A surface that sets greasy side chains beside charged ones asks a binder to do two things at once: cover hydrocarbon, and compensate any charge it takes out of water. This site, on a bacterial NIF system FeS cluster assembly NifU N-terminal domain-containing protein, is such a surface.

Target sequence: MDLYAENILDHYRHPRHKKPATRHPPFDSVHSRQPETIVHTEANLSCGDEISISLNIKDDRITEIFWDGTGCAISQAAMSMLSEELHGKTMTEIEALTPQNIYDSLGVPIGPRRAKCALLGLLTLKNTLRTHKGVDHVSWARLIALHNH

Starting design, a helical minibinder of 93 residues: SRELERAVRRDLRAEVAKFIREARAEGLEPSEAQINALLRIVDAYVRIFRRRAKGVKSPQEGVNLYLYVKFKGMLAIDELADRITENLRREAQ

Here is the predicted structure of the unmutated complex.
Amino acid sequence: MDLYAENILDHYRHPRHKKPATRHPPFDSVHSRQPETIVHTEANLSCGDEISISLNIKDDRITEIFWDGTGCAISQAAMSMLSEELHGKTMTEIEALTPQNIYDSLGVPIGPRRAKCALLGLLTLKNTLRTHKGVDHVSWARLIALHNH
Amino acid sequence: SRELERAVRRDLRAEVAKFIREARAEGLEPSEAQINALLRIVDAYVRIFRRRAKGVKSPQEGVNLYLYVKFKGMLAIDELADRITENLRREAQ
């Protein structure tokens, strides 16, 4: 039994923090005080995968995350695992995330053919925050080239 | 079940077809021998599913087995496909 593959499939079958986009926080919160809700969507056009992320931010920290999307087991599980790590993180901590952090979470070998599947959630997250900050989005090429120091 | 076995074969053959399209879009042509090696992986994983399906006791176990075998087969196809691509790129230099 391959425990890494089983964990990926558990996250695929039981995704954490995944909700239809119509149920993401601005629609559920009438009494939130000064929430900043940011929504962004990215797609991997080569296979048709798509991920949307909604973030609530307070005091420069993520207080809630929801996501939705379609895709393969790798893209969905990577987003599910990433979503579990986001509560309380600052925007600076999110910008510090790299592809290797995602590959380590998955625990299976990710070759060039699957890099976009694995990284779609991370791309969407970084660009959600960059939309919020009013700065240019990161491209696929730039994201894939990031590495730990 | 036979429906899930056909789905394993269909889905893994689709992964091979996707690789071939991607290689050709890059100007690379996988050989017949390279394509056949990928198709042997498909056949191997269909056989693994067929053998393990004999012990399945519920429809849910069958779906879980299908997802597991399909996922493992995809990873095996990816590994060989990456080597084929690397070799084809070297030949094109």
């Amino acid at each position: 039994m391959d425990l890494y593959a089983e964990n990926i499939l558990d996250h695929y079958r039981h995704p954490r923090h995944k909700k239809p986009a119509t149920r993401h926080p601005p629609f559920d919160s009438v009494h939130s005080r000064q929430p900043e809700t940011i929504v962004h969507t990215e797609a991997n056009l080569s296979c048709g995968d798509e991920i949307s992320i909604s973030l609530n931010i307070k005091d420069d920290r993520i207080t809630e995350i929801f996501w939705d999307g379609t895709g393969c087991a790798i893209s969905q599980a990577a987003m599910s695992m990433l979503s579990e790590e986001l509560h309380g993180k600052t925007m600076t901590e999110i910008e510090a995330l790299t592809p290797q952090n995602i590959y380590d979470s998955l625990g299976v070998p990710i070759g060039p053919r699957r890099a976009k599947c694995a990284l779609l959630g991370l791309l969407t997250l970084k660009n959600t925050l960059r939309t919020h900050k009013g700065v240019d989005h990161v491209s696929w090429a730039r994201l894939i080239a990031l590495h730990n120091h | 079940s036979r429906e899930l076995e056909r789905a394993v074969r269909r889905d893994l053959r689709a992964e091979v077809a996707k690789f071939i399209r991607e290689a050709r879009a890059e100007g690379l042509e996988p050989s017949e021998a390279q394509i056949n090696a990928l198709l042997r992986i498909v056949d191997a994983y269909v056989r693994i599913f067929r053998r393990r399906a004999k012990g399945v006791k519920s429809p849910q176990e069958g779906v879980n087995l299908y997802l597991y075998v399909k996922f493992k087969g995809m990873l095996a196809i990816d590994e060989l496909a990456d080597r084929i691509t690397e070799n084809l790129r070297r030949e094109a230099q």

Every structure and every binding outcome here is computed, and none is measured.

Step 1 makes Y68K and M74Y in binder helix 3. Y68 hydrogen-bonds to the backbone of target D2 and lies against E6 and L9, while M74 rests on target I74 and R114. Relative to the starting design, the pair greatly weakens the predicted association. The variant cannot be placed reliably on the target. Losing the ring at 68 or crowding position 74 could each be responsible, and both swaps are dropped.

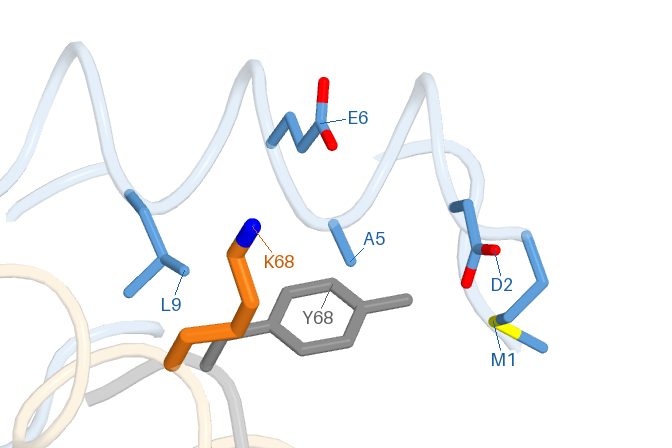
Y68K, with the old side chain in gray, the new one in orange, and target M1, D2, A5, E6 and L9 in blue. Each close-up shows one of several predicted models, with close polar atoms joined by dashes; the description keeps to bonds found in a majority of the models.

Step 2 makes K18Q in helix 1 and V63R in helix 3. K18 holds its positive charge near target R114, and V63 has no lasting contact. If you make these swaps, predicted binding goes up, and this becomes the best design so far. Q18 only grazes target S46, and R63 finds no partner. Relief of charge repulsion is the likeliest reason, although neither swap is tested alone.

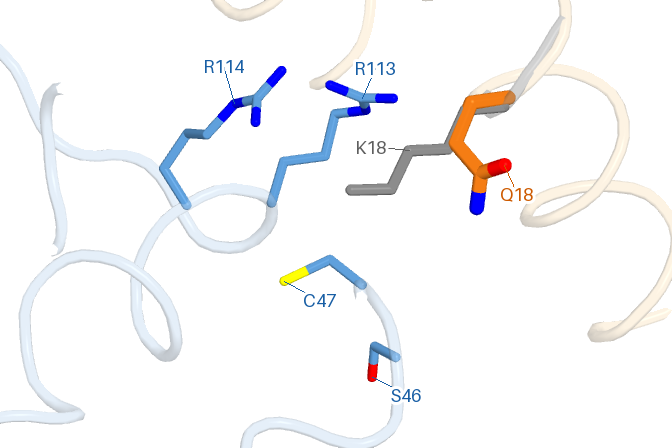
K18Q with target S46, C47, R113 and R114.

Step 3 makes F71M in helix 3, where the ring sits among target A5, I8, L9, A73 and I74. The swap is likely an improvement, and it is carried forward. M71 keeps A5, I8 and L9. Binder M74 loses target I74, but N64 now reaches target R13, D78 lies against target R113, and D82 hydrogen-bonds to that arginine's backbone. A slimmer, more flexible side chain may let the whole helix settle better.

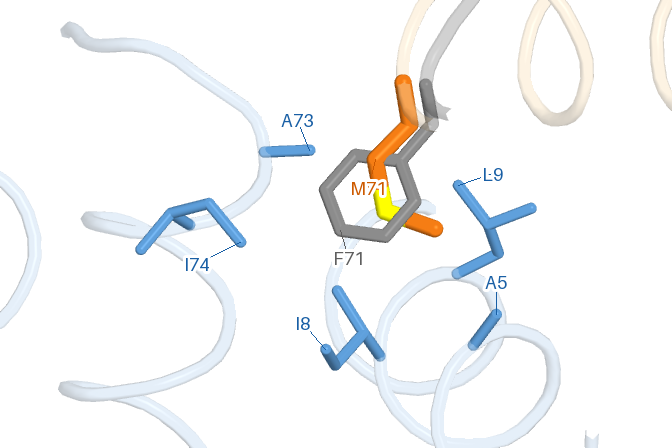
F71M with target A5, I8, L9, A73 and I74.

Step 4 makes E15R in helix 1, with L75D and D78K in helix 3. E15 and D78 each form salt bridges with target R113 and R114, and L75 covers target V108. The computed effect on binding is strongly unfavorable, so the swaps are discarded. No dependable bound arrangement emerges. Positive charges facing arginines and a carboxylate facing valine are all plausible causes, and their shares cannot be separated.

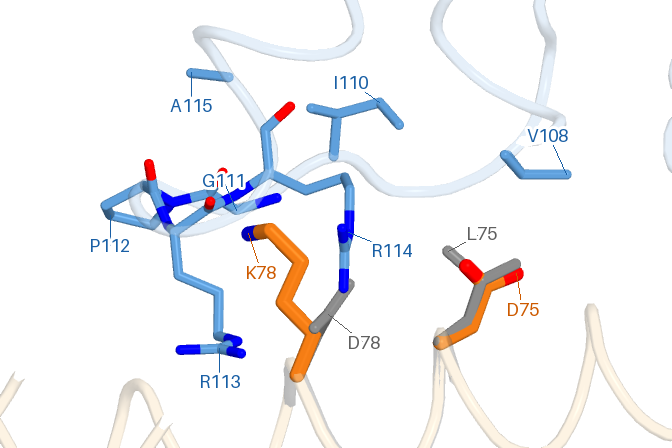
D78K and L75D, laid onto the earlier design's pose, with target V108 and I110 through A115.

Step 5 makes E79K, at a helix 3 position with no persistent target contact. It seems that this swap, placed in the best design so far, is inconsequential for predicted binding, and it is not kept. K79 has no partner either. Charge probably matters little at a position that does not engage the target, even right beside binder D78.

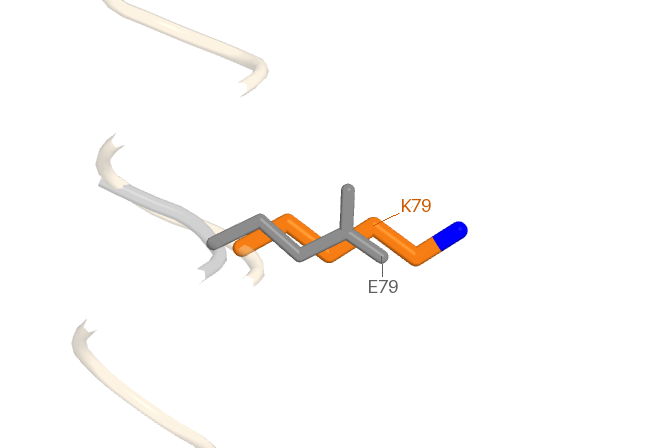
E79K, with no target residue near enough to draw.

Step 6 makes Y68R and D78Y. At this point Y68 rests on target A5 and L9, and D78 both touches and charge-pairs with target R113 and R114. When you put these swaps into the binder, modelled affinity falls sharply, and neither is retained. The prediction settles on no trustworthy complex. Presumably arginine suits the nonpolar patch poorly, or tyrosine cannot stand in for the acid, or both.

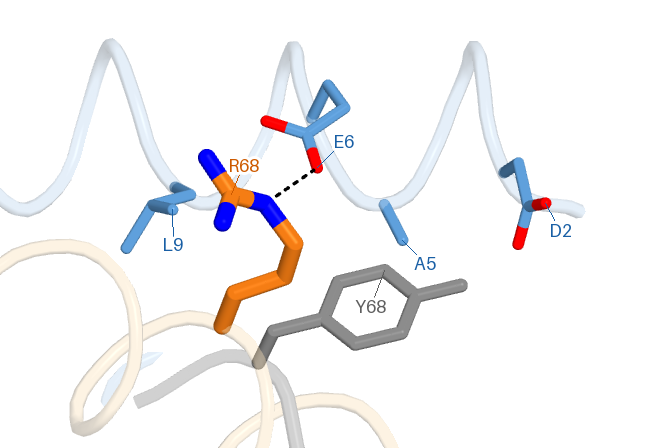
Y68R with target D2, A5, E6 and L9.

Step 7 makes E15Q alone, changing the helix 1 acid that pairs with target R113 and R114. Relative to the best design so far, it greatly weakens the predicted association, so E15 stays. Q15 merely brushes R114, and binder N64 loses target R13. Glutamine is nearly the same size and shape as glutamate, which points to the negative charge as what this position supplies.

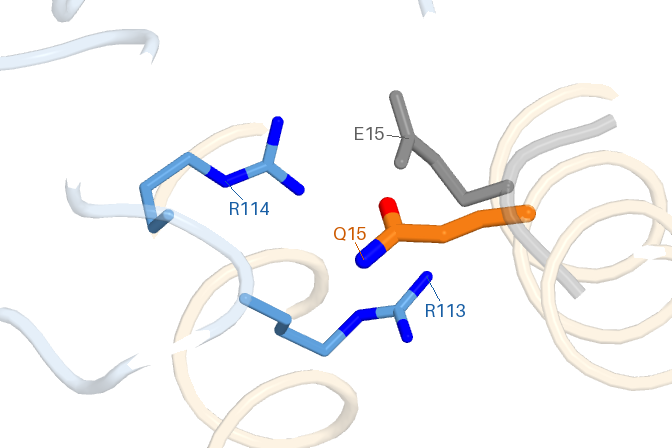
E15Q with target R113 and R114.

Step 8 makes N64Y and K70R in helix 3. N64 touches target R13, while K70 has no regular partner. With these swaps, predicted binding goes up, and both are carried forward. Y64 spreads over target M1, L9 and R13, R70 just reaches target Y12, and binder M74 regains target I74. The ring's broader coverage is a plausible explanation, though R70 may contribute.

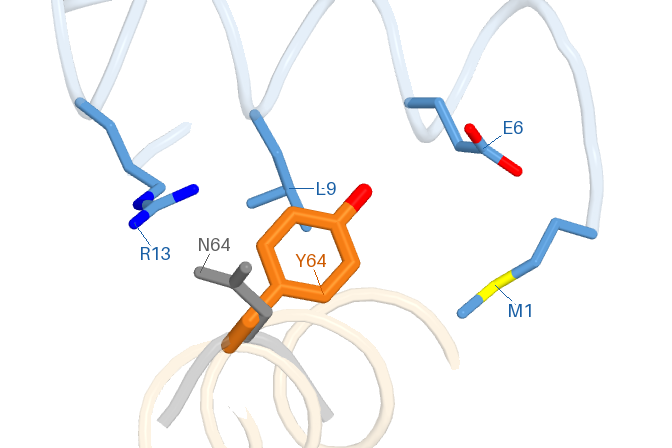
N64Y with target M1, E6, L9 and R13.

Step 9 makes L67D in helix 3, where leucine leans on target L9 and R13. The swap is likely a wash, and L67 stays. D67 gives up L9 and forms a salt bridge with R13. Binder R70 gains a hydrogen bond to target Y12, M71 reaches target A73, and L75 shifts from target V108 to I74, which binder M74 releases. The new polar contacts appear roughly to repay the lost nonpolar ones.

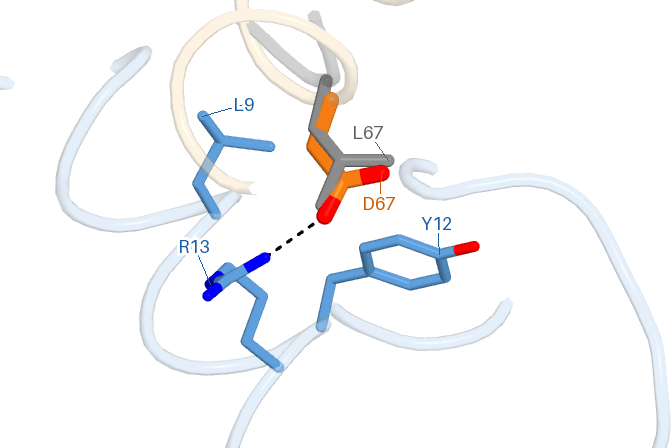
L67D with target L9, Y12 and R13.

Step 10 makes L67Q and D82E. L67 lies on target L9 and R13, and D82, farther along helix 3, touches target P112 and R113 and hydrogen-bonds to the R113 backbone. The predicted effect on binding is strongly unfavorable, and the pair is dropped. Q67 keeps L9 and hydrogen-bonds to R13, while E82 keeps the backbone bond and touches target G111 and R113. Binder E15 gains a backbone hydrogen bond with R113, but M74 loses target I74, and D78 no longer nestles against target R113 and R114. Since position 67 tolerates aspartate, the longer acid at 82 may be disturbing the fit, but neither swap is isolated.

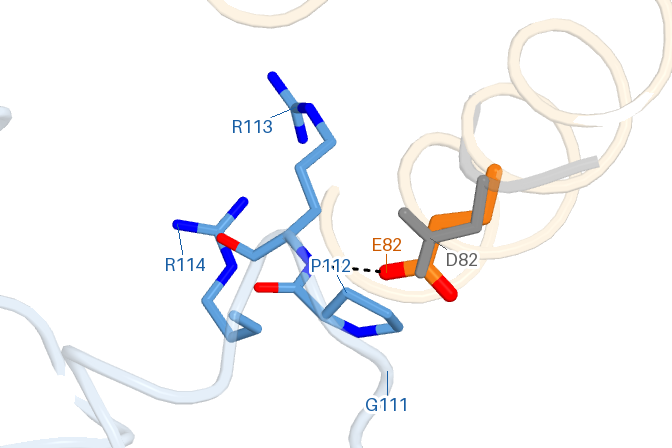
D82E with target G111, P112, R113 and R114.

Step 11 makes Q34D in helix 2, with Q60E and M71L in helix 3. Neither glutamine has a stable target contact, and M71 sits on target A5, I8 and L9. It seems that the trio is favorable to predicted binding, and it becomes the best design so far. L71 keeps those contacts and adds target I74, while D34 and E60 stay unengaged. Branched leucine may fill the patch better, although an indirect effect of the new acids is possible.

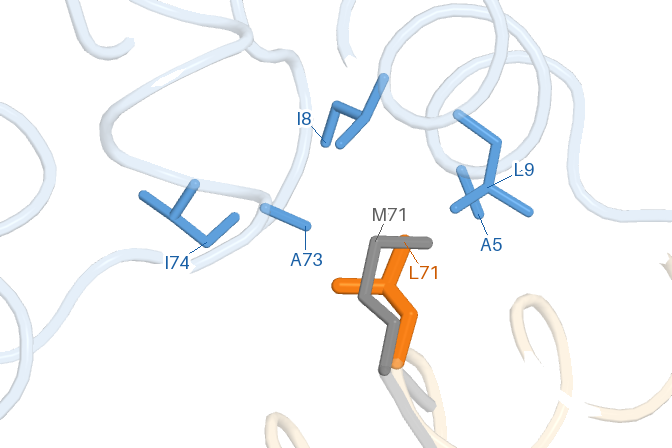
M71L with target A5, I8, L9, A73 and I74.

Step 12 makes Q18E in helix 1, where glutamine lightly touches target S46 and R113. When you put this swap into the binder, expected affinity holds about level, and Q18 stays. E18 only skims target C47 and R113, forming no salt bridge. Read alongside step 2, this suggests that removing a positive charge here may help, while adding a negative one brings little more.

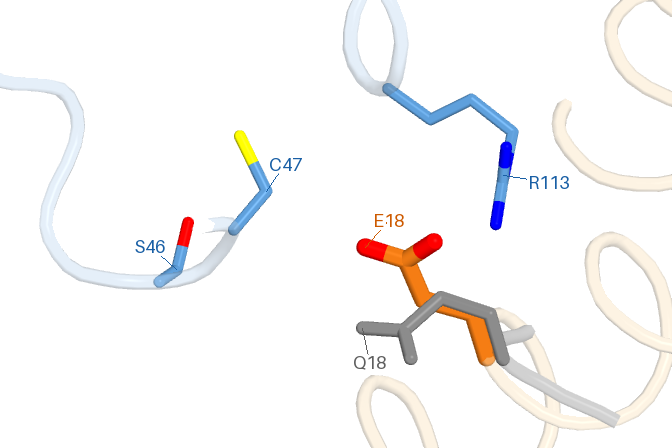
Q18E with target S46, C47 and R113.

Step 13 makes F19D in helix 1 and D78L in helix 3. F19 has only a glancing contact with target R113, and D78 is salt-bridged to target R113 and R114. Against the best design so far, the pair greatly weakens the computed association and is discarded. The binder finds no convincing placement. Leucine cannot pair with the arginines, and replacing F19 with a charge might also unsettle the binder's own fold.

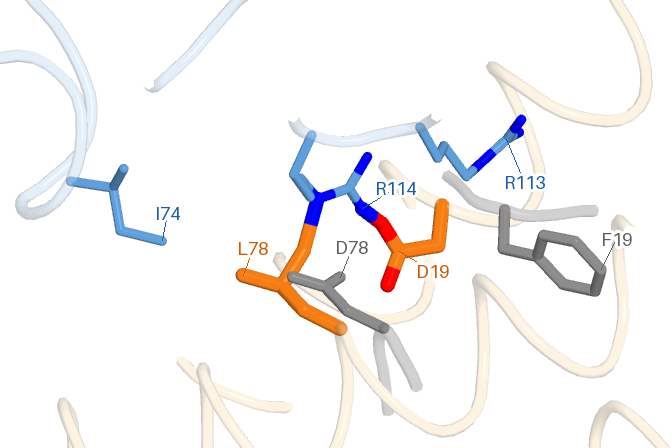
D78L and F19D with target I74, R113 and R114.

Step 14 makes E22A in helix 1, where glutamate forms a salt bridge with target R113. If you make this swap, predicted binding more or less stays put, and E22 is retained. A22 has no consistent contact. The lost bridge may be dispensable because binder E15 and D78 already pair with the same arginine.

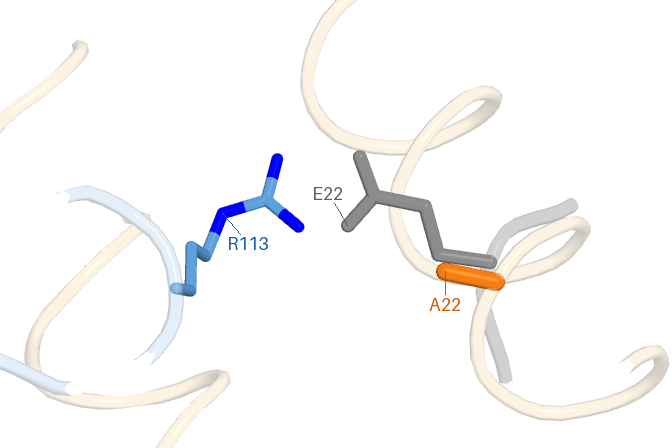
E22A with target R113.

Step 15 makes R52Q in helix 2 and A81L in helix 3. R52 grazes target M1, and A81 grazes target R113. The pair is likely a setback, and it is not kept. Q52 loses touch with the target, and L81 presses on R113. Meanwhile binder L71 loses target I74, D78 loses its close fit against R113, and D82 loses target G111. The added bulk may wedge the helix away, though the loss of R52 could also matter.

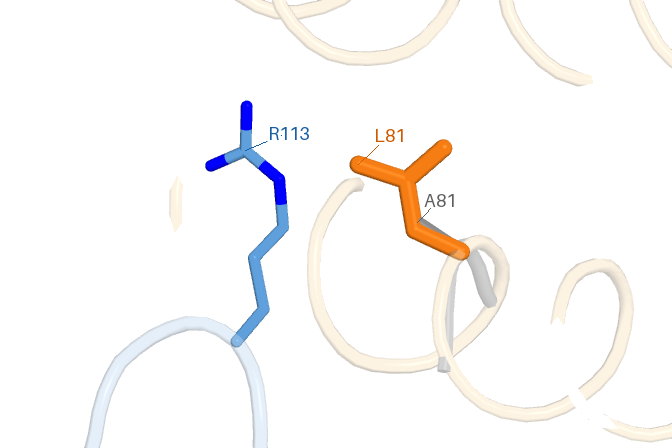
A81L with target R113.

The best design overall is the one from step 11, predicted to bind far better than the start and with a confidently modelled interface. It carries K18Q, Q34D, Q60E, V63R, N64Y, K70R and F71L, the last reached by way of methionine.

Final sequence: SRELERAVRRDLRAEVAQFIREARAEGLEPSEADINALLRIVDAYVRIFRRRAKGVKSPEEGRYLYLYVRLKGMLAIDELADRITENLRREAQ

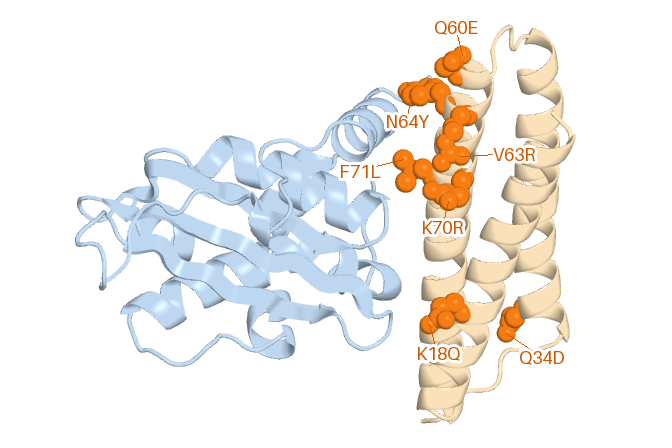
The whole final complex, with the target in pale blue, the binder in pale orange, and side chains that differ from the start as orange spheres.

The predictions favor a binder that meets target R113 and R114 with well-placed acids. The clearest case is binder E15, where even the matching amide is very costly. D78 also looks central, although it is only ever replaced alongside other swaps. D82 holds the backbone of target R113, whereas the salt bridge from E22 appears optional, and position 18 accepts glutamine or glutamate.

Along helix 3, they favor nonpolar cover for target A5, I8, L9 and I74, with tyrosines at binder positions 64 and 68 and leucine or methionine in preference to phenylalanine at 71. Position 67 takes either leucine or an aspartate that pairs with target R13. Binder K72, M74 and L75 complete the modelled face against target D2, R114 and V108, respectively.

Above all, the predictions argue against neutralizing E15. On the less direct evidence of combined swaps, they also disfavor positive charge facing target R113 and R114, losing the acid at binder position 78, charged residues at 68 or 75, and larger side chains at 81 or 82.